Side-chain replacements in a nanobody against a Limnobacter thioredoxin family protein

The site on this thioredoxin family protein from Limnobacter posed a mixed chemical problem. Built mostly of loops, it placed aromatic and aliphatic side chains among acidic residues and exposed backbone groups. A binder had to cover the nonpolar surface while compensating the polar groups for the water they lost.

Target sequence: MVLTITCLCADWCGLCRDFSSTFQHLAMEHPEHRFVWLDIEDSQIWQDEVDIETFPTLLITDDANNFRFFGPVLPGVKQLNRLLEEAQQAGFRAAPPAELQPFLPRLKAHVEHKAKTLQGNFMVSE

Starting nanobody (VHH), 125 residues: QVQLQESGGGLVQPGGSLRLSCAASGFISSFGILGWFRQAPGKEREFVAASVPRYDYTNYADSVKGRFTISTDNAKNTVYLQMNSLNSGDTAVYYCAAKKNLAGRITDPSAYKYWGQGTQVTVSS

This is the structural model for those sequences.
Amino acid sequence: MVLTITCLCADWCGLCRDFSSTFQHLAMEHPEHRFVWLDIEDSQIWQDEVDIETFPTLLITDDANNFRFFGPVLPGVKQLNRLLEEAQQAGFRAAPPAELQPFLPRLKAHVEHKAKTLQGNFMVSE
Amino acid sequence: QVQLQESGGGLVQPGGSLRLSCAASGFISSFGILGWFRQAPGKEREFVAASVPRYDYTNYADSVKGRFTISTDNAKNTVYLQMNSLNSGDTAVYYCAAKKNLAGRITDPSAYKYWGQGTQVTVSS
């Protein structure tokens, strides 16, 4: 199963800057998945659909753009790998927050556009 | 319902100091970002300082860097603005503000949902 893992973070946050290295390392370990970094102050793709109260916050979707996970996460590789394993399980499905629904098609379009023009599985939003 | 109330404003001579306080009716630890804004007569409300205590981050407007310090006291549920080396350009109504959402520009007043009534600071020549 191909997952898209999107990180919602801010450049002004030191924890986010430290986490970006971990997130990129995770992308290198999982070439079968797509990794997207969104700076929520500078991204045109994220339009504040849901309040972000804790960093880092992840959104995980599958290859049919179905919702798998949204919420704050611990920034460790071990915890993140466990989350990726759980997010691939057939019974690991929840309805997204209603406010997040409009974001999912925008994310899919962004990922598909970047996939046509980038080599590799790590993408930074503009 | 969260309410913010500023205090500590007043008249001060150039070069003087004031400390503003902002008391919150709810826990300030429940907000992601705490800020101070000011508005001089005939001007737009402008950013002064903000704190994101959970992430040990502060941001200051260029015009106040090195002179103003934002801080918080969770036990007293209060946000402070220490203002030193005041000049006539600092004369304004000062507003305390808060937001739970970490998104949005920290310097943009439209991103903040909770506001105090304001306290007047006047720097007289």

Residues were numbered sequentially along each chain, without an antibody numbering scheme. All structures and changes in binding described here were predicted by computation, and none was measured.

In the starting model, binder V52, Y55 and Y57 of CDR2 gathered around target W12, and binder R54 hydrogen-bonded to the backbone of target E53. In CDR3, N101 and L102 lay along the target stretch from D51 to F55, A103 touched target I40, and R105 formed a salt bridge with target D42. A script chose the replacements, each time applying them to the best design so far.

1. Benchmarked against the starting design, R54→M + Y57→M ranked far lower for predicted binding. Binder R54 had bonded to the backbone of target E53 and binder Y57 had rested against target W12, but the variant could not be placed reliably. Methionine offers neither a side-chain hydrogen-bond donor nor a ring, and either loss could have mattered. The starting design was retained.

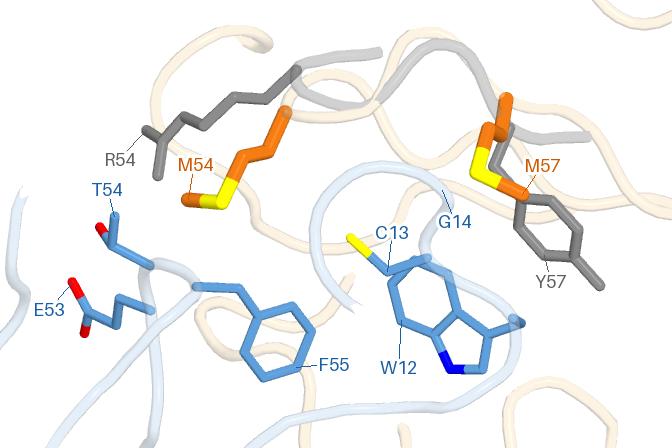
R54→M + Y57→M laid onto the earlier design's pose, with old side chains in gray, new ones in orange and target W12, C13, G14, E53, T54 and F55 in blue. Each close-up shows one of several predicted models, with close polar atoms joined by dashes; some don't hold up in repeat predictions, and the text doesn't count them.

2. Introducing R54→K gave an improvement in predicted binding. The lysine in CDR2 kept the hydrogen bond to the backbone of target E53 and added one to target T54. Its compact ammonium group may have fitted between these partners better than the broad guanidinium of arginine, while preserving positive charge beside an acidic loop. This became the best design so far.

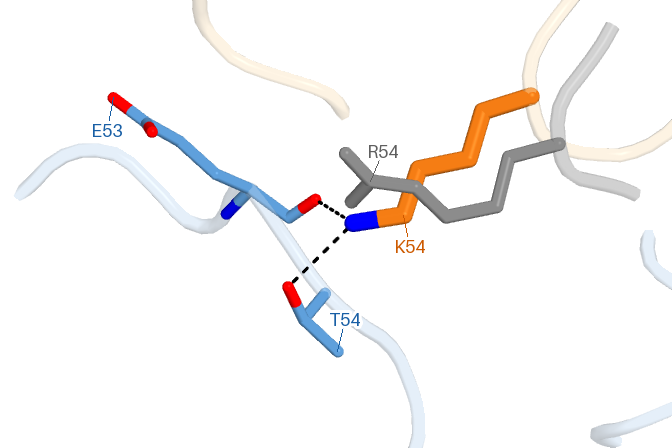
R54→K beside target E53 and T54.

3. Under Y57→F + R105→K, the modelled interaction with the target was disfavoured. Binder F57 still lay against target W12, and K105 in CDR3 formed a salt bridge with target D42, whereas R105 in design 2 had only grazed target E41. These contacts did not explain the decline, which could not be assigned to either replacement. Neither was kept.

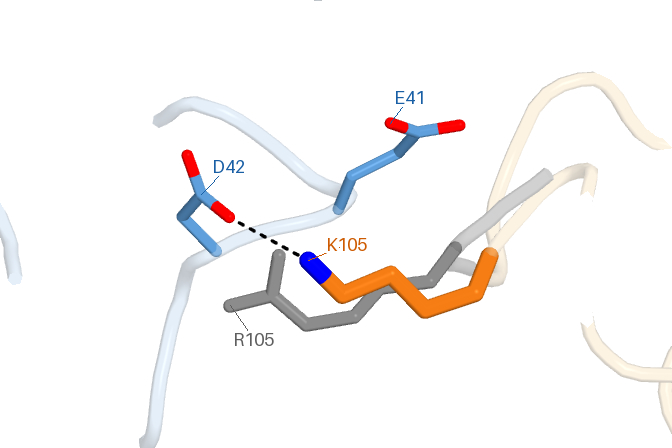
R105→K beside target E41 and D42.

4. For Y55→M + K100→R, computed affinity fell steeply relative to the best design so far. Binder Y55 had contacted target W12, C13 and F55 and hydrogen-bonded to the F55 backbone, while K100 in CDR3 had merely brushed target I52 and E53. No dependable arrangement emerged for the variant, which was discarded. Loss of the tyrosine seemed the likelier cause, although this pair did not isolate it.

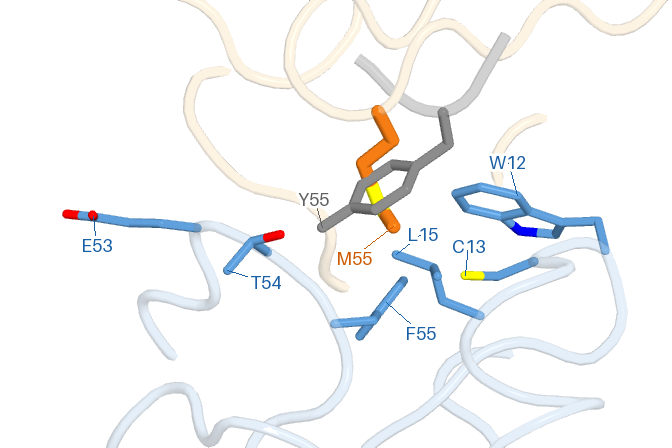
Y55→M among target W12, C13, L15, E53, T54 and F55.

5. Introduced into the best design so far, I106→A produced a large loss in predicted binding. This CDR3 isoleucine had leaned on target W12 while its backbone bonded to target E41, and alanine held no persistent contact. The branched side chain probably both covered nonpolar surface and steadied the loop for the backbone bond. Isoleucine stayed.

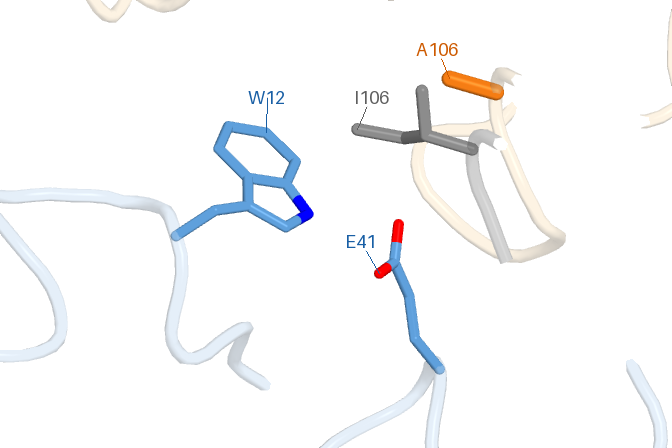
I106→A beside target W12 and E41.

6. The design carrying S30→D + G32→L was predicted to bind more tightly than the best design so far. Neither CDR1 position had made lasting contact before. Binder D30 still made none, but L32 now lay against target E53, while binder A103 lost its contact with target I40. Leucine plausibly added buried surface along the methylene groups of the glutamate, though an indirect effect of D30 could not be excluded. Both replacements were carried forward alongside K54.

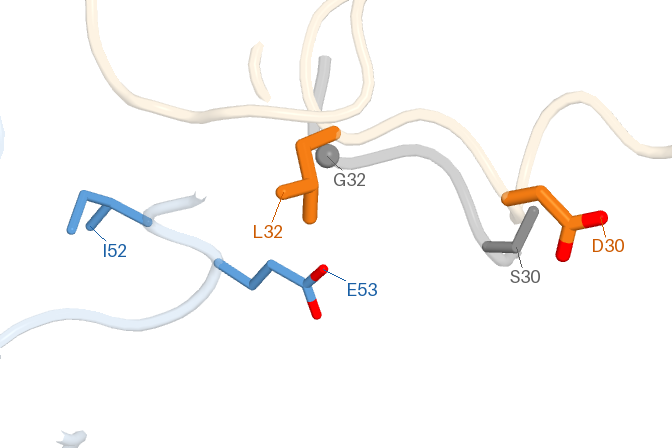
S30→D + G32→L with target I52 and E53.

7. Compared with design 6, the L102→Y variant ranked far lower for predicted binding. Binder L102 in CDR3 had nestled against target I52, E53, T54 and F55, with a main-chain hydrogen bond to I52. Tyrosine touched target W12, E53 and F55 but lacked that bond, and neighbouring binder N101 lost its hold on target V50, D51 and I52. The larger ring apparently pushed this part of CDR3 out of register, and a salt bridge gained between binder R105 and target D42 did not compensate. Leucine was retained.

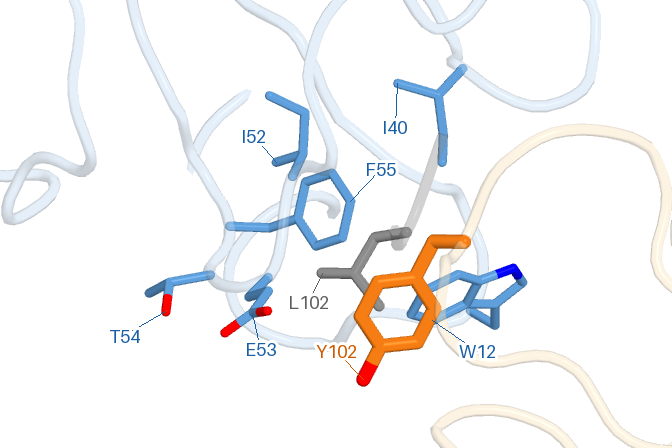
L102→Y among target W12, I40, I52, E53, T54 and F55.

8. Introducing L102→I brought a sharp decline in predicted binding. The leucine's contacts along target I52 to F55 gave way to a complex with no well-defined geometry. Because the two isomers share size and hydrophobicity, the result pointed to shape: branching next to the backbone may have hindered the close approach to target I52. The replacement was dropped.

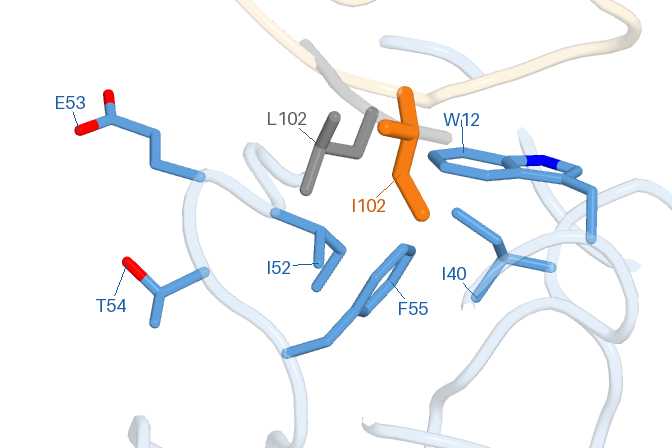
L102→I laid onto the earlier design's pose, with target W12, I40, I52, E53, T54 and F55.

9. With V52→L, interaction with the target was predicted to be strongly disfavoured. Binder V52 in CDR2 had sat against target W12, and the leucine variant could not be positioned with confidence. The longer side chain may have crowded a space shared with binder Y55 and Y57 around the indole ring. Valine stayed.

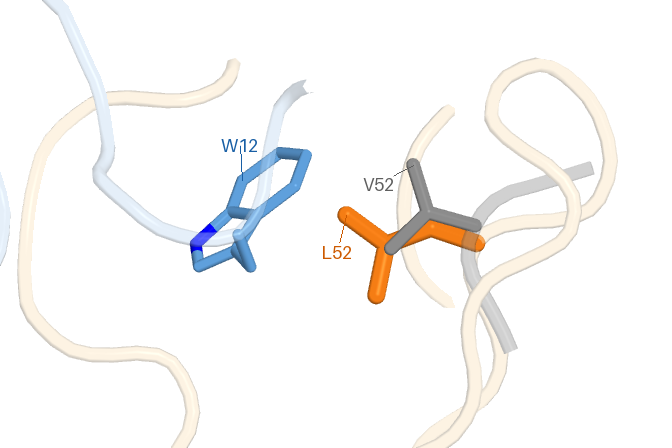
V52→L beside target W12.

10. For L102→H, expected affinity fell far below that of the best design so far. No trustworthy model of the complex replaced the leucine's fit along target I52 to F55. A flat, polar imidazole was presumably a poor match for a space that suited an aliphatic side chain, and the variant was set aside.

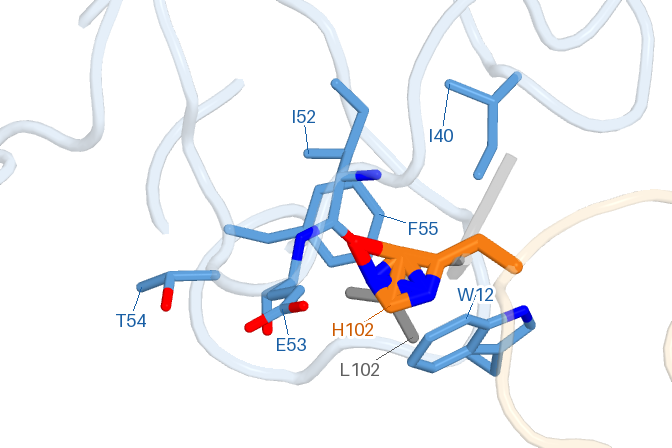
L102→H among target W12, I40, I52, E53, T54 and F55.

11. Made together, Y57→K + L102→Y produced a large loss in computed binding. The binder shifted on the target: K57 still touched target W12, but Y102 left the I52 to F55 stretch for target W12, I40 and D48, bonding to D48 through its own backbone. Binder G104 gained a main-chain bond with target E41, and binder R105 a salt bridge with target D42. However, binder L32 parted from target E53, and binder K54 and Y55 lost their hydrogen bonds to target T54 and F55, respectively. The new contacts seemed a poor exchange for the old, and neither replacement was kept.

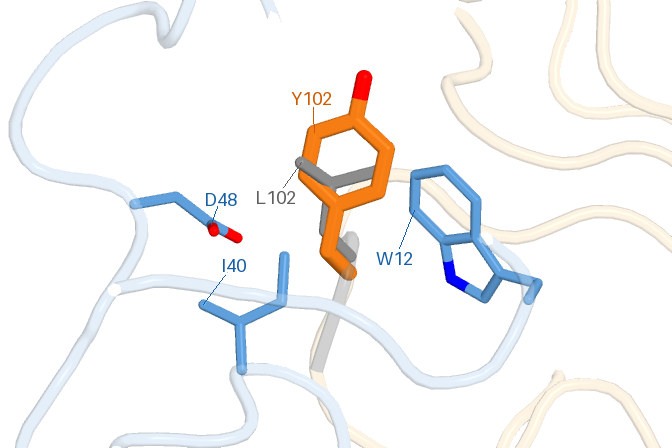
L102→Y with the old binder laid onto the new pose, showing target W12, I40 and D48.

12. With Y57→M alone, the binder was predicted to be much looser than the best design so far. Methionine touched target W12 as tyrosine had, so the contacts alone did not account for the drop. A rigid aromatic ring may have supported the indole better than a flexible chain could. Tyrosine was retained.

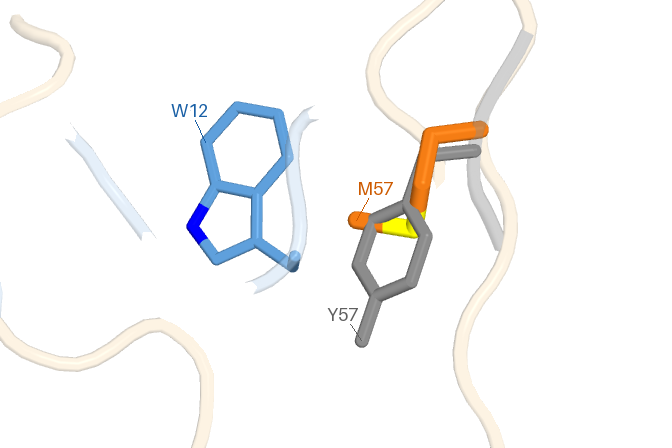
Y57→M beside target W12.

13. Benchmarked against the best design so far, L32→E ranked far lower for predicted binding. Binder L32 had rested on target E53, and the variant had no reliable placement. A carboxylate here would probably have been repelled by that glutamate and been costly to remove from water. Leucine stayed.

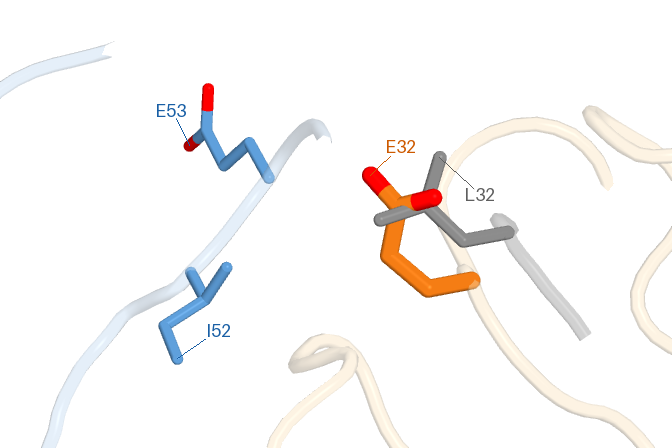
L32→E beside target I52 and E53.

14. Introducing A111→F gave an improvement in predicted binding. Alanine at this CDR3 position had made no sustained contact, whereas phenylalanine reached target S43 and W46. The ring likely extended the interface onto another tryptophan, burying more surface without adding charge. This became the best design so far.

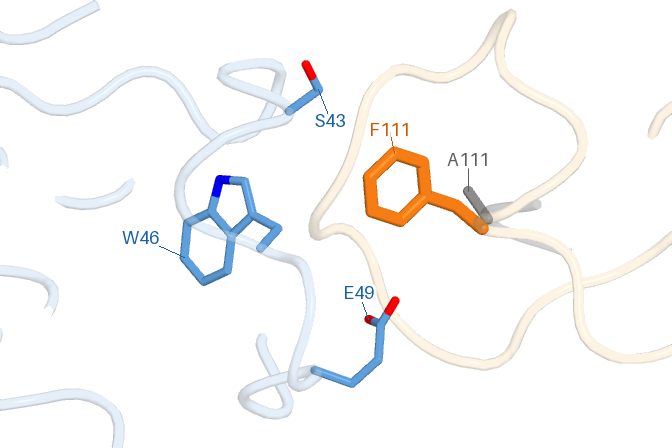
A111→F with target S43, W46 and E49.

15. Under Y55→L, the modelled interaction was strongly disfavoured relative to design 14. Binder Y55 had spanned target W12, C13 and F55 and bonded to the F55 backbone, while the leucine variant settled into no convincing complex. Leucine kept hydrophobic character but lacked both ring and hydroxyl, suggesting that nonpolar bulk alone was insufficient here. It was not adopted.

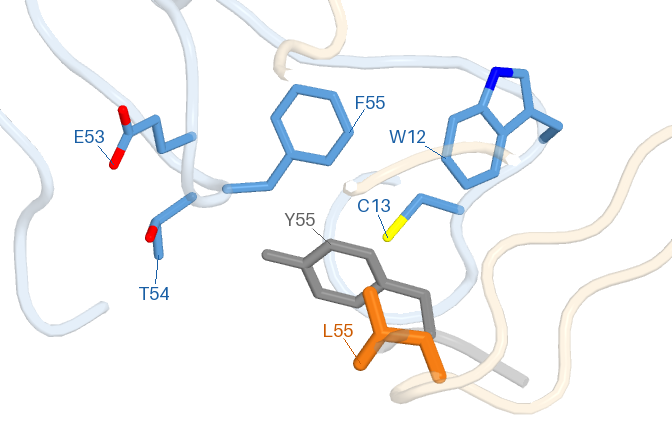
Y55→L laid onto the earlier design's pose, with target W12, C13, E53, T54 and F55.

16. For Y55→T, computed affinity fell steeply. The binder's position became uncertain, leaving no identifiable substitute for the tyrosine's contacts with target W12, C13 and F55. Threonine carried a hydroxyl, but probably on too short a side chain to reach the target backbone or cover the same surface. Tyrosine stayed.

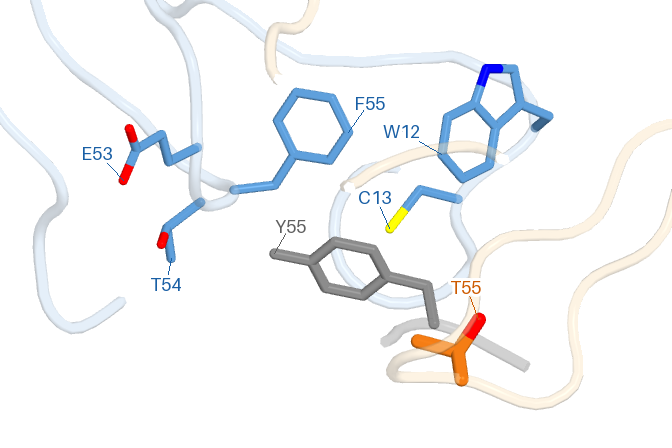
Y55→T laid onto the earlier design's pose, with target W12, C13, E53, T54 and F55.

17. Introduced into the best design so far, K54→Y + G104→V produced a large loss in predicted binding. Binder K54 had bonded to target E53 and T54, and G104 in CDR3 had paired its backbone with that of target I40. The variant could not be modelled in a dependable orientation. Tyrosine removed a positive charge and valine may have obstructed a close backbone approach, but their effects were not separated. Neither was kept.

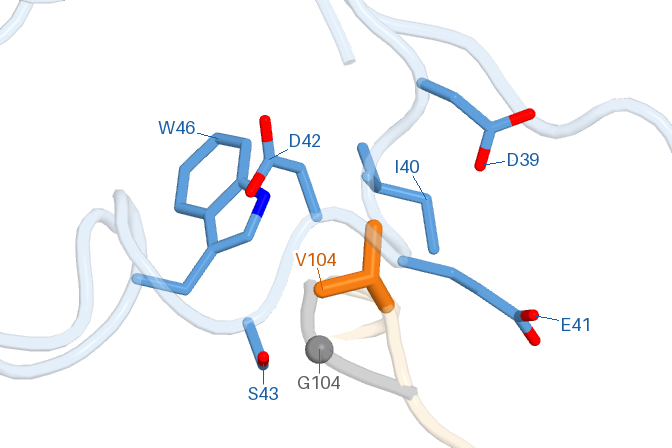
G104→V laid onto the earlier design's pose, with target D39, I40, E41, D42, S43 and W46.

Design 14 was the best overall, carrying S30→D + G32→L + R54→K + A111→F. It ranked far above the starting design for predicted binding, and its interface was modelled with confidence.

Final sequence: QVQLQESGGGLVQPGGSLRLSCAASGFISDFLILGWFRQAPGKEREFVAASVPKYDYTNYADSVKGRFTISTDNAKNTVYLQMNSLNSGDTAVYYCAAKKNLAGRITDPSFYKYWGQGTQVTVSS

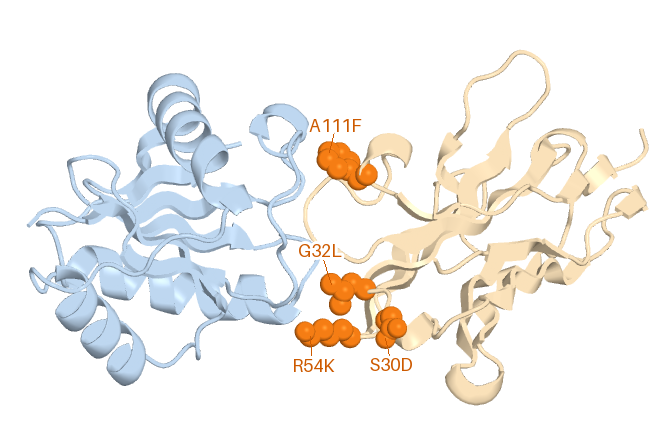
The whole final complex, with the target in pale blue, the binder in pale orange and the side chains that differ from the start as orange spheres.

The predictions favoured a binder that surrounded target W12 and followed the target loop from V50 to F55. In CDR2, this meant a compact valine at 52, a tyrosine at 55 supplying both a ring and a hydrogen bond, and a tyrosine at 57. Lysine was preferred to arginine at binder position 54, where it linked target E53 and T54. In CDR3, leucine at 102 outranked every alternative tried and isoleucine at 106 outranked alanine, amid hydrogen bonds from binder N101, L102, G104 and R105 to the target backbone. Room for added contact lay at the edges, with an aromatic ring at binder position 111 against target S43 and W46, and a leucine at 32, introduced together with D30, against target E53.

The predictions argued against non-aromatic side chains at binder positions 55 and 57, extra length at 52, rings or β-branching at 102, truncation at 106 and negative charge at 32. They also gave no support to trading established contacts for a salt bridge with target D42, which appeared in several designs expected to bind less well.